This site on an acetyltransferase from Acetobacteraceae mixes greasy and polar chemistry. Its strands carry hydrophobic residues such as M26, L28, V74 and W101 alongside H38 and the acids E36 and D111, while a loop contributes K13 and H14. A binder has to cover the nonpolar surface without leaving buried polar groups short of partners.

Target sequence: MTDAEILGAQAPKHAVIYRDGDAVGMLLPITTSVWEVHCGAASAMRGKAALAAFRRLLSEFWFDHPEVQELIGVMKSEHLCARYNAARLGFERVNTSPIAWPDGTVRETADYRMKRP

Starting nanobody: EVQLVESGGGLVQPGGSLRLSCAASGFDISLNDMAWFRQAPGKEREGVSGIDPDDGSTYYADSVKGRFTISSDNAKNTVYLQMNSLRPEDTAVYYCARAVFRTPDGLSLGGFTYWGKGTLVTVSS

This is the structural model for those sequences.
Amino acid sequence: MTDAEILGAQAPKHAVIYRDGDAVGMLLPITTSVWEVHCGAASAMRGKAALAAFRRLLSEFWFDHPEVQELIGVMKSEHLCARYNAARLGFERVNTSPIAWPDGTVRETADYRMKRP
Amino acid sequence: EVQLVESGGGLVQPGGSLRLSCAASGFDISLNDMAWFRQAPGKEREGVSGIDPDDGSTYYADSVKGRFTISSDNAKNTVYLQMNSLRPEDTAVYYCARAVFRTPDGLSLGGFTYWGKGTLVTVSS
């Protein structure tokens, strides 16, 4: 599967992409030291295997980007498996906000944050 | 905290011009995809223009090509939309956005996107 198929959208050109098997991490700077992260995995890659792959991706990112101090993950509240993996990776839920999406719908979105270990 | 504040909207006659501004805080526009969208009454929000932070490439909806120009001033952390030769169908609330995902044409957004409150542009005699 392509990165875009796993992520569900085409990544921007300036995105930093990490891949471990069928797990993909896409990272985008918000500031030099605060970046936003989006993760996905093929549906066959679940549970402990997906979590281990995401841990490897993040470990690689932290090594490659010593300037980054904090990651922000934003997830739809109804995506319990994604939120479960974020907590297991060390993200803390800090907020839930209703966010307007380009299709005009308002959806509950959970904000997650992780500081550099 | 990410904030986007649009300004410069108003009432203008057909054929006139306006310059919209989008002041950003809490993030660097030089590191992020920025876009303008608009929403006319009773219609869906549509992409108007976008700018790629890496190479400065710009994107325009067919309905505005040749009339609208997107630009940025990284020192002021501000994005602009110069709107010339305005038509009544350009009447809409104009929104500035910081995109997380963008289609290759630069005009559609996916996933979580930061939006401003919008600024109203009315083109009328």

All structures and binding effects here were computed, and none was measured. Numbering is sequential along each chain rather than by an antibody scheme. Every swap was in the binder and was made on the template, meaning the best design so far.

At the start, CDR1 lay along target P29 to T31, and CDR2 met target K13 and H14. In CDR3, R98 formed a salt bridge with target E36, while V100, F101 and F112 supplied hydrophobic packing.

Step 1, P53→S + G111→P, improved predicted binding and became the template. In CDR2, P53 had rested against target H14, and serine offered it a hydrogen bond instead. In CDR3, G111 had only grazed target W101 and P102, whereas proline packed against W101. A proline ring can both cover an aromatic side chain and stiffen a loop, though either swap could have supplied the gain.

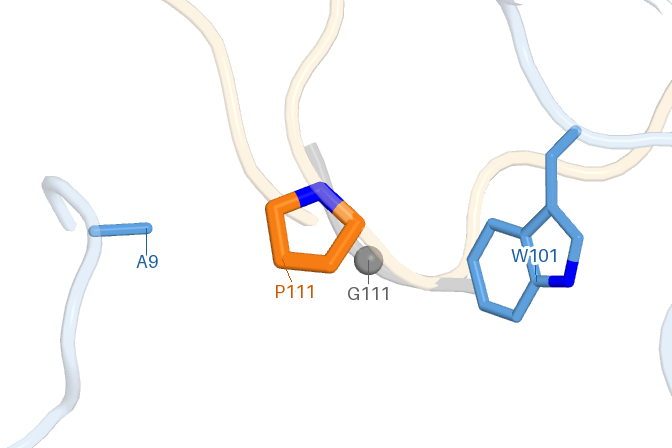
G111→P beside target A9 and W101, with the old side chain in gray, the new in orange and target residues in blue. Only one of the repeated predictions is pictured each time, with dashes for its possible hydrogen bonds; the text follows the consensus of the predictions, so the two can differ.

With step 2, D54→N + Y114→R, the design ranked far higher and took over as template. Binder position 54 leaned on target K13 both before and after. R114, in CDR3, kept the tyrosine's packing on target I99 and added a salt bridge to target D111. Arginine suits such a spot, with an aliphatic stem for the isoleucine and a charged tip for the acid, so it was the likelier contributor.

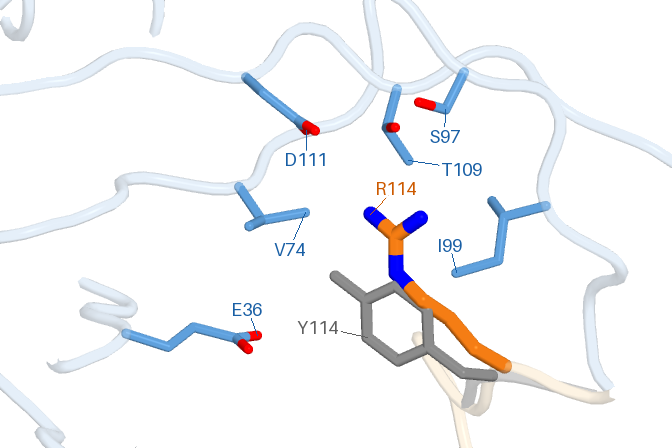
Y114→R among target residues including V74, I99 and D111.

Step 3 combined N54→D + A99→L + L109→P, and predicted binding improved again. The restored D54 packed against target H14 as well as K13. In CDR3, position 99 had no consistent target contact with either side chain, and P109 sat on target P102 as leucine had. Binder F101 also picked up target L7. Loop shaping may have helped, but the swaps were not separated. All three went into the template, showing that N54 was dispensable.

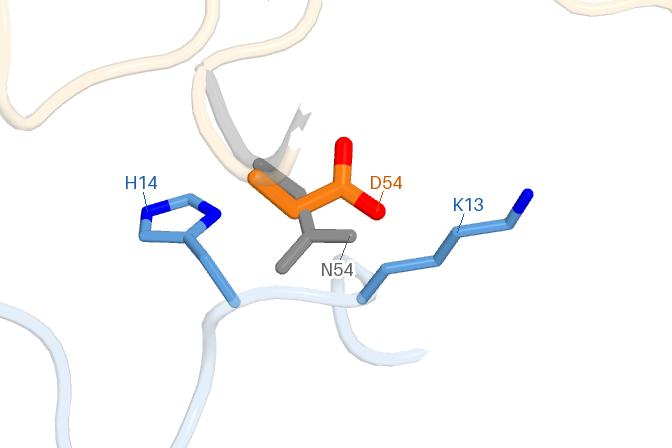
N54→D next to target K13 and H14.

Step 4, P109→L + R114→Y, ranked lower and was dropped. L109 only brushed the region around target P102, where proline had packed. Y114 lay on target I99 but had no charge to offer target D111. New contacts from binder P111 and F112 did not compensate. This agreed with a preference for arginine at 114, although R114 only just reached D111 in this template's model, and losing the proline may also have mattered.

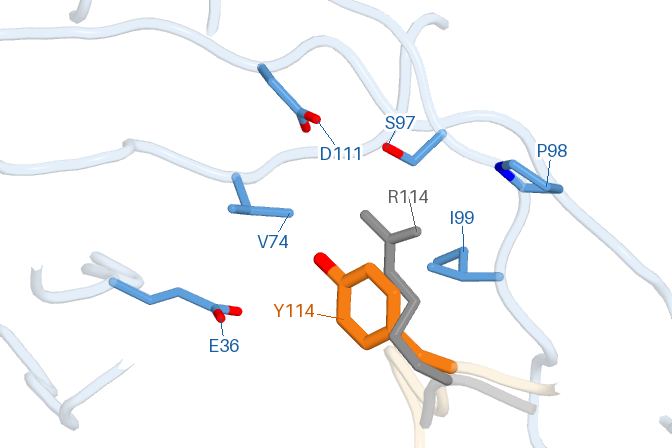
R114→Y near target V74, I99 and D111.

After step 5, F101→G + F112→L, the design was far less likely to bind, by the model, and the template stayed. F101 had spanned target L7, A9, Q10, M26 and H38, while glycine scarcely reached Q10 and P12. F112 had covered target H38, V74, M75 and W101, of which leucine kept only V74. Binder P104 found new contacts, but V100, R102 and P109 lost packing. Removing both rings probably hollowed out the hydrophobic center of the interface.

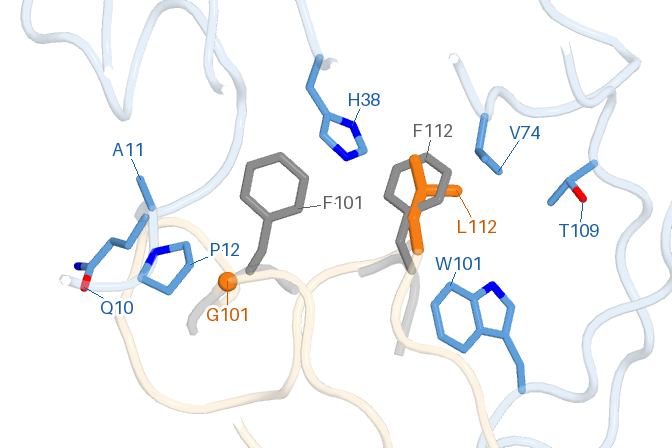
F101→G + F112→L, with target Q10, P12, H38, V74 and W101.

Step 6, L31→Y + F101→S, greatly reduced predicted binding and was discarded. In CDR1, Y31 still packed on target P29 and T31 and hydrogen-bonded to T32, but leucine's backbone bond to target H14 was gone. S101 traded the ring's broad packing for a hydrogen bond to the target Q10 backbone. Binder N32, S53 and R102 lost hydrogen bonds too, so the new polar contacts seem to have been poor compensation for a disturbed fit.

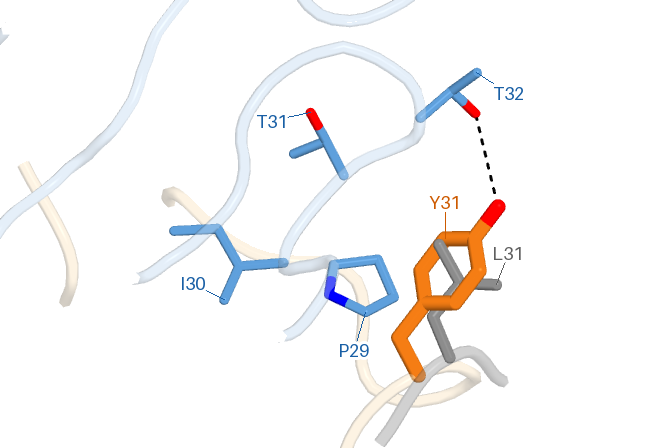
L31→Y against target P29, I30, T31 and T32.

Step 7 tried D28→L + L31→Q + F101→M, which ranked far lower and was not kept. Binder L28 preserved the backbone pairing with target I30 and the packing on T31. Q31 held the bond to target H14 and the contact with P29 but let go of T31. M101 reached target A9, M26 and H38 while missing L7 and Q10. A flexible methionine may fill this patch less well than a flat ring, though the CDR1 swaps could share the blame.

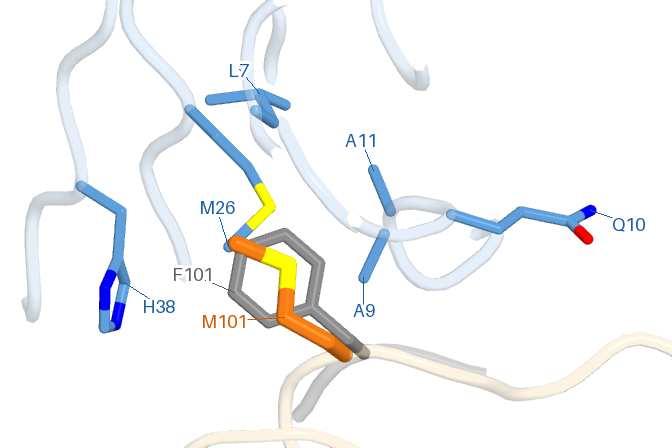
M101 from F101→M, shown with target L7, A9, Q10, M26 and H38.

For step 8, N32→F + R114→H, predicted binding was sharply reduced, leaving the template in place. N32 had hydrogen-bonded to the backbone of target P29, which a phenylalanine side chain cannot do. Histidine is shorter than arginine and mostly neutral, making it a poorer partner for target D111. The model could not place this variant reliably, so these explanations rest on the old contacts alone.

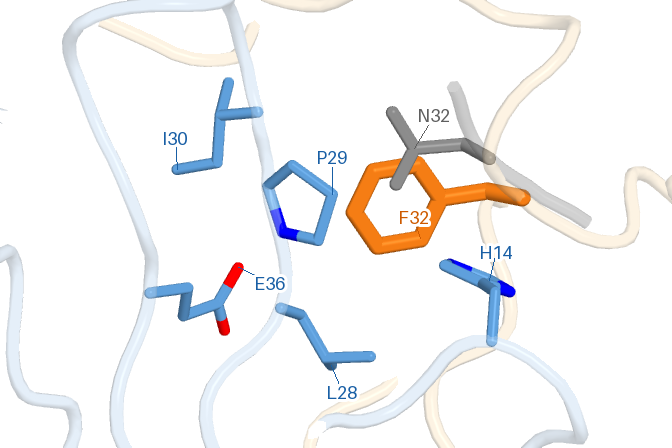
N32→F with target H14, L28, P29, I30 and E36.

Step 9, L99→A + F112→G, also ranked far lower and was set aside. G112 lost the ring's packing and merely skimmed target M26, L28, E36 and H38. A99 made faint contacts where leucine had no consistent ones, and binder R102 came off target P12. The missing ring was the obvious suspect, but L99 may have been supporting the loop from within.

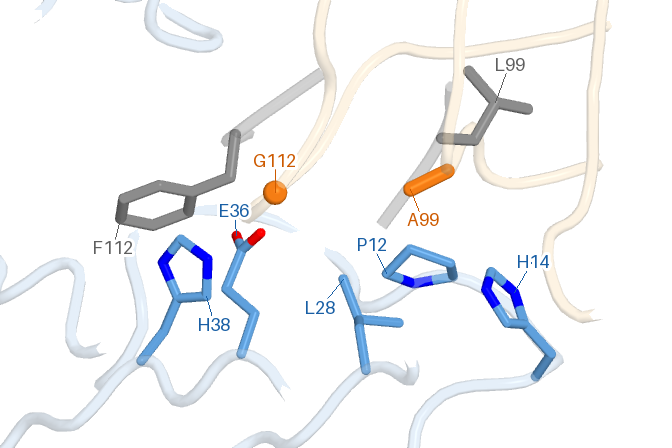
L99→A + F112→G near target P12, H14, L28, E36 and H38, with the old binder laid onto the new pose.

Step 10, G26→E + D54→T + F112→S, left the design less likely to bind, by the model, and was not adopted. Binder position 26 stayed on the fringe of target I30 and T31. T54 loosened the packing on target K13 and H14, although binder D52 gained a salt bridge to K13. S112 hardly touched target H38 and W101, and binder P109 left target P102. Lost packing again offered a plausible cause, though the contacts did not explain why this drop was milder than in steps 5 and 9.

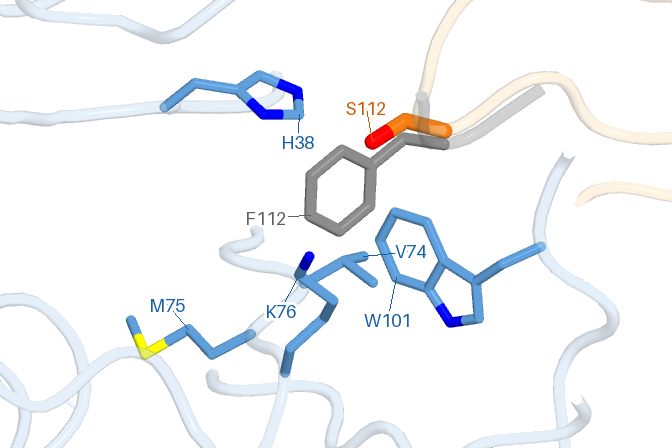
F112→S facing target H38, V74, M75 and W101.

Predicted binding was heavily reduced by step 11, R98→G + P111→N, so the template held. Glycine removed the charge that had paired with target E36, and asparagine replaced a ring packed against target A9 and W101 with a polar amide. Either loss could have been damaging, and no trustworthy pose emerged to tell them apart.

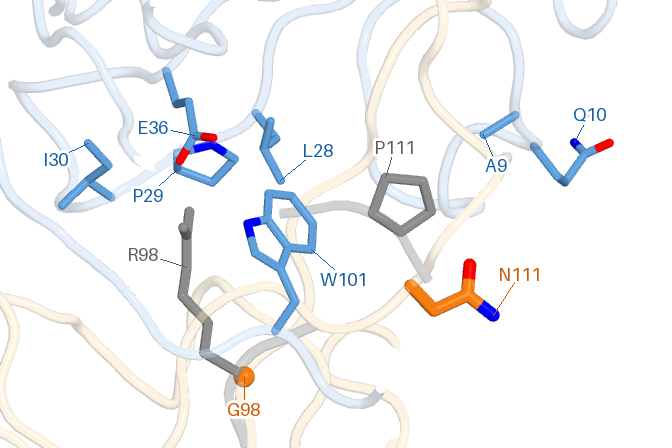
R98→G + P111→N laid onto the earlier design's pose, with target A9, E36 and W101.

Step 12, S108→D + G110→S, ranked higher and became the new template. Neither CDR3 residue had been in regular contact with the target. Afterwards D108 still was not, S110 lightly touched target P102, and neighboring binder P111 gained packing on P102. Replacing a glycine may have steadied the loop, but such small contact changes explain the gain only in part.

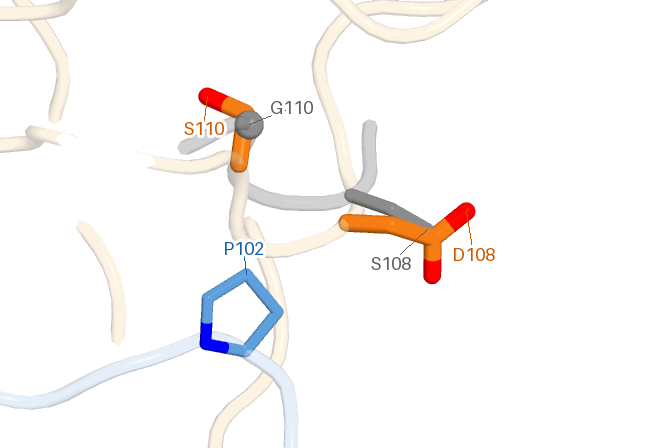
S108→D + G110→S beside target P102.

Step 13, L31→W + P111→F, made binding far less likely, by the model, and was rejected. L31 had fitted against target P29 and T31, and P111 against target A9, W101 and P102. The variant had no dependable pose. Both replacements were hydrophobic but much bulkier, so crowding is a reasonable guess, as is the loss of proline's backbone restraint.

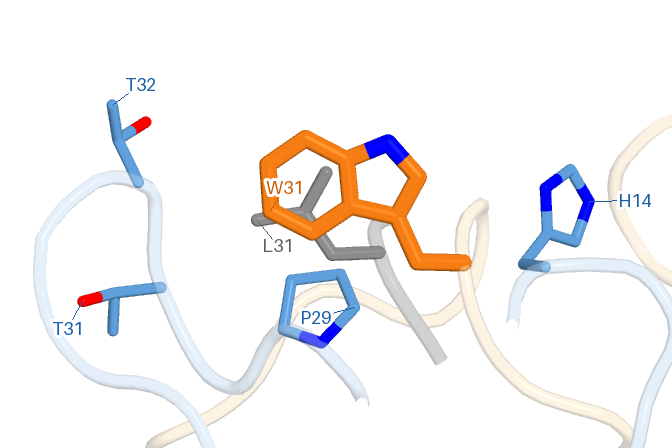
L31→W by target H14, P29, T31 and T32.

Step 14, D28→R + N32→R, ranked far lower and was not carried forward. D28 had paired through its backbone with target I30 and packed on T31, while N32 had bonded to the target P29 backbone. Long, charged side chains may not fit this close approach, particularly at 32, but the model gave no reliable placement to check.

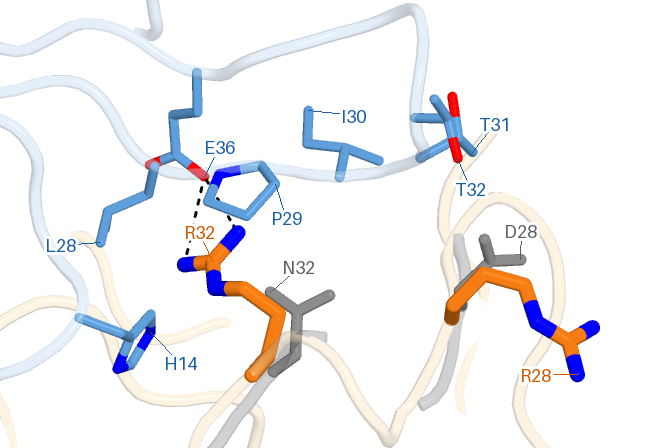
D28→R + N32→R along target L28 to T32, with target H14 and E36.

With step 15, V100→Y + S110→W + T113→W, predicted binding was greatly reduced and the template was retained. V100 had nestled against target L28 and H38, S110 had grazed target P102, and T113 had skimmed target I99 and A100. Three large aromatics may have overfilled the space around CDR3, though without a credible pose none could be singled out.

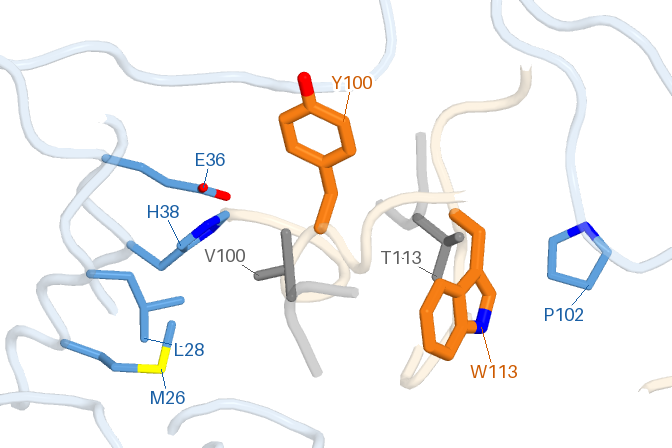
V100→Y + T113→W with target M26, L28, E36, H38 and P102.

The best design overall came from step 12. It carried P53→S + A99→L + S108→D + L109→P + G110→S + G111→P + Y114→R, ranked far higher than the start, and had a confidently predicted interface.

Final nanobody: EVQLVESGGGLVQPGGSLRLSCAASGFDISLNDMAWFRQAPGKEREGVSGIDSDDGSTYYADSVKGRFTISSDNAKNTVYLQMNSLRPEDTAVYYCARLVFRTPDGLDPSPFTRWGKGTLVTVSS

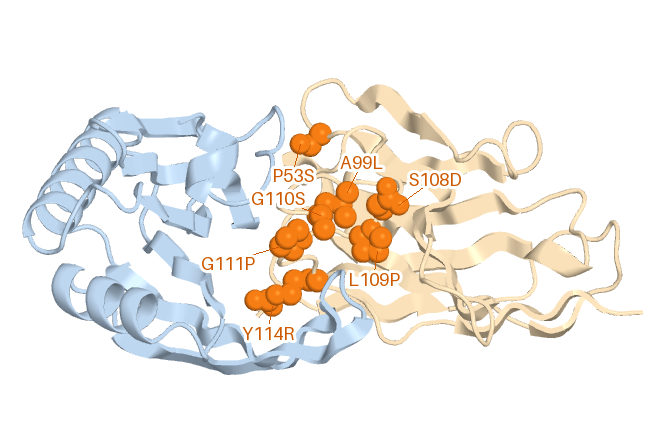
The final complex, with the target in pale blue, the binder in pale orange and side chains that differ from the start as orange spheres.

Since swaps always came in groups, the preferences at individual positions are inferences. The predictions favor a CDR3 with phenylalanine at binder 101, covering target L7, A9, M26 and H38, and another at 112, covering target H38, V74, M75 and W101. Around them they favor a compact V100 against target L28, and prolines at 109 and 111 against target P102 and W101. Arginines at binder 98 and 114 answer the target's acids, E36 and D111.

In CDR1 and CDR2, the favored side chains are modest in size: D28 and L31 along target P29 to T31, N32 bonding to the target P29 backbone, and S53 and D54 beside target H14. The changes to avoid, by these predictions, are replacing either phenylalanine with something smaller or nonaromatic, giving up either arginine, and forcing bulky residues into binder positions 31, 32, 100 or 111.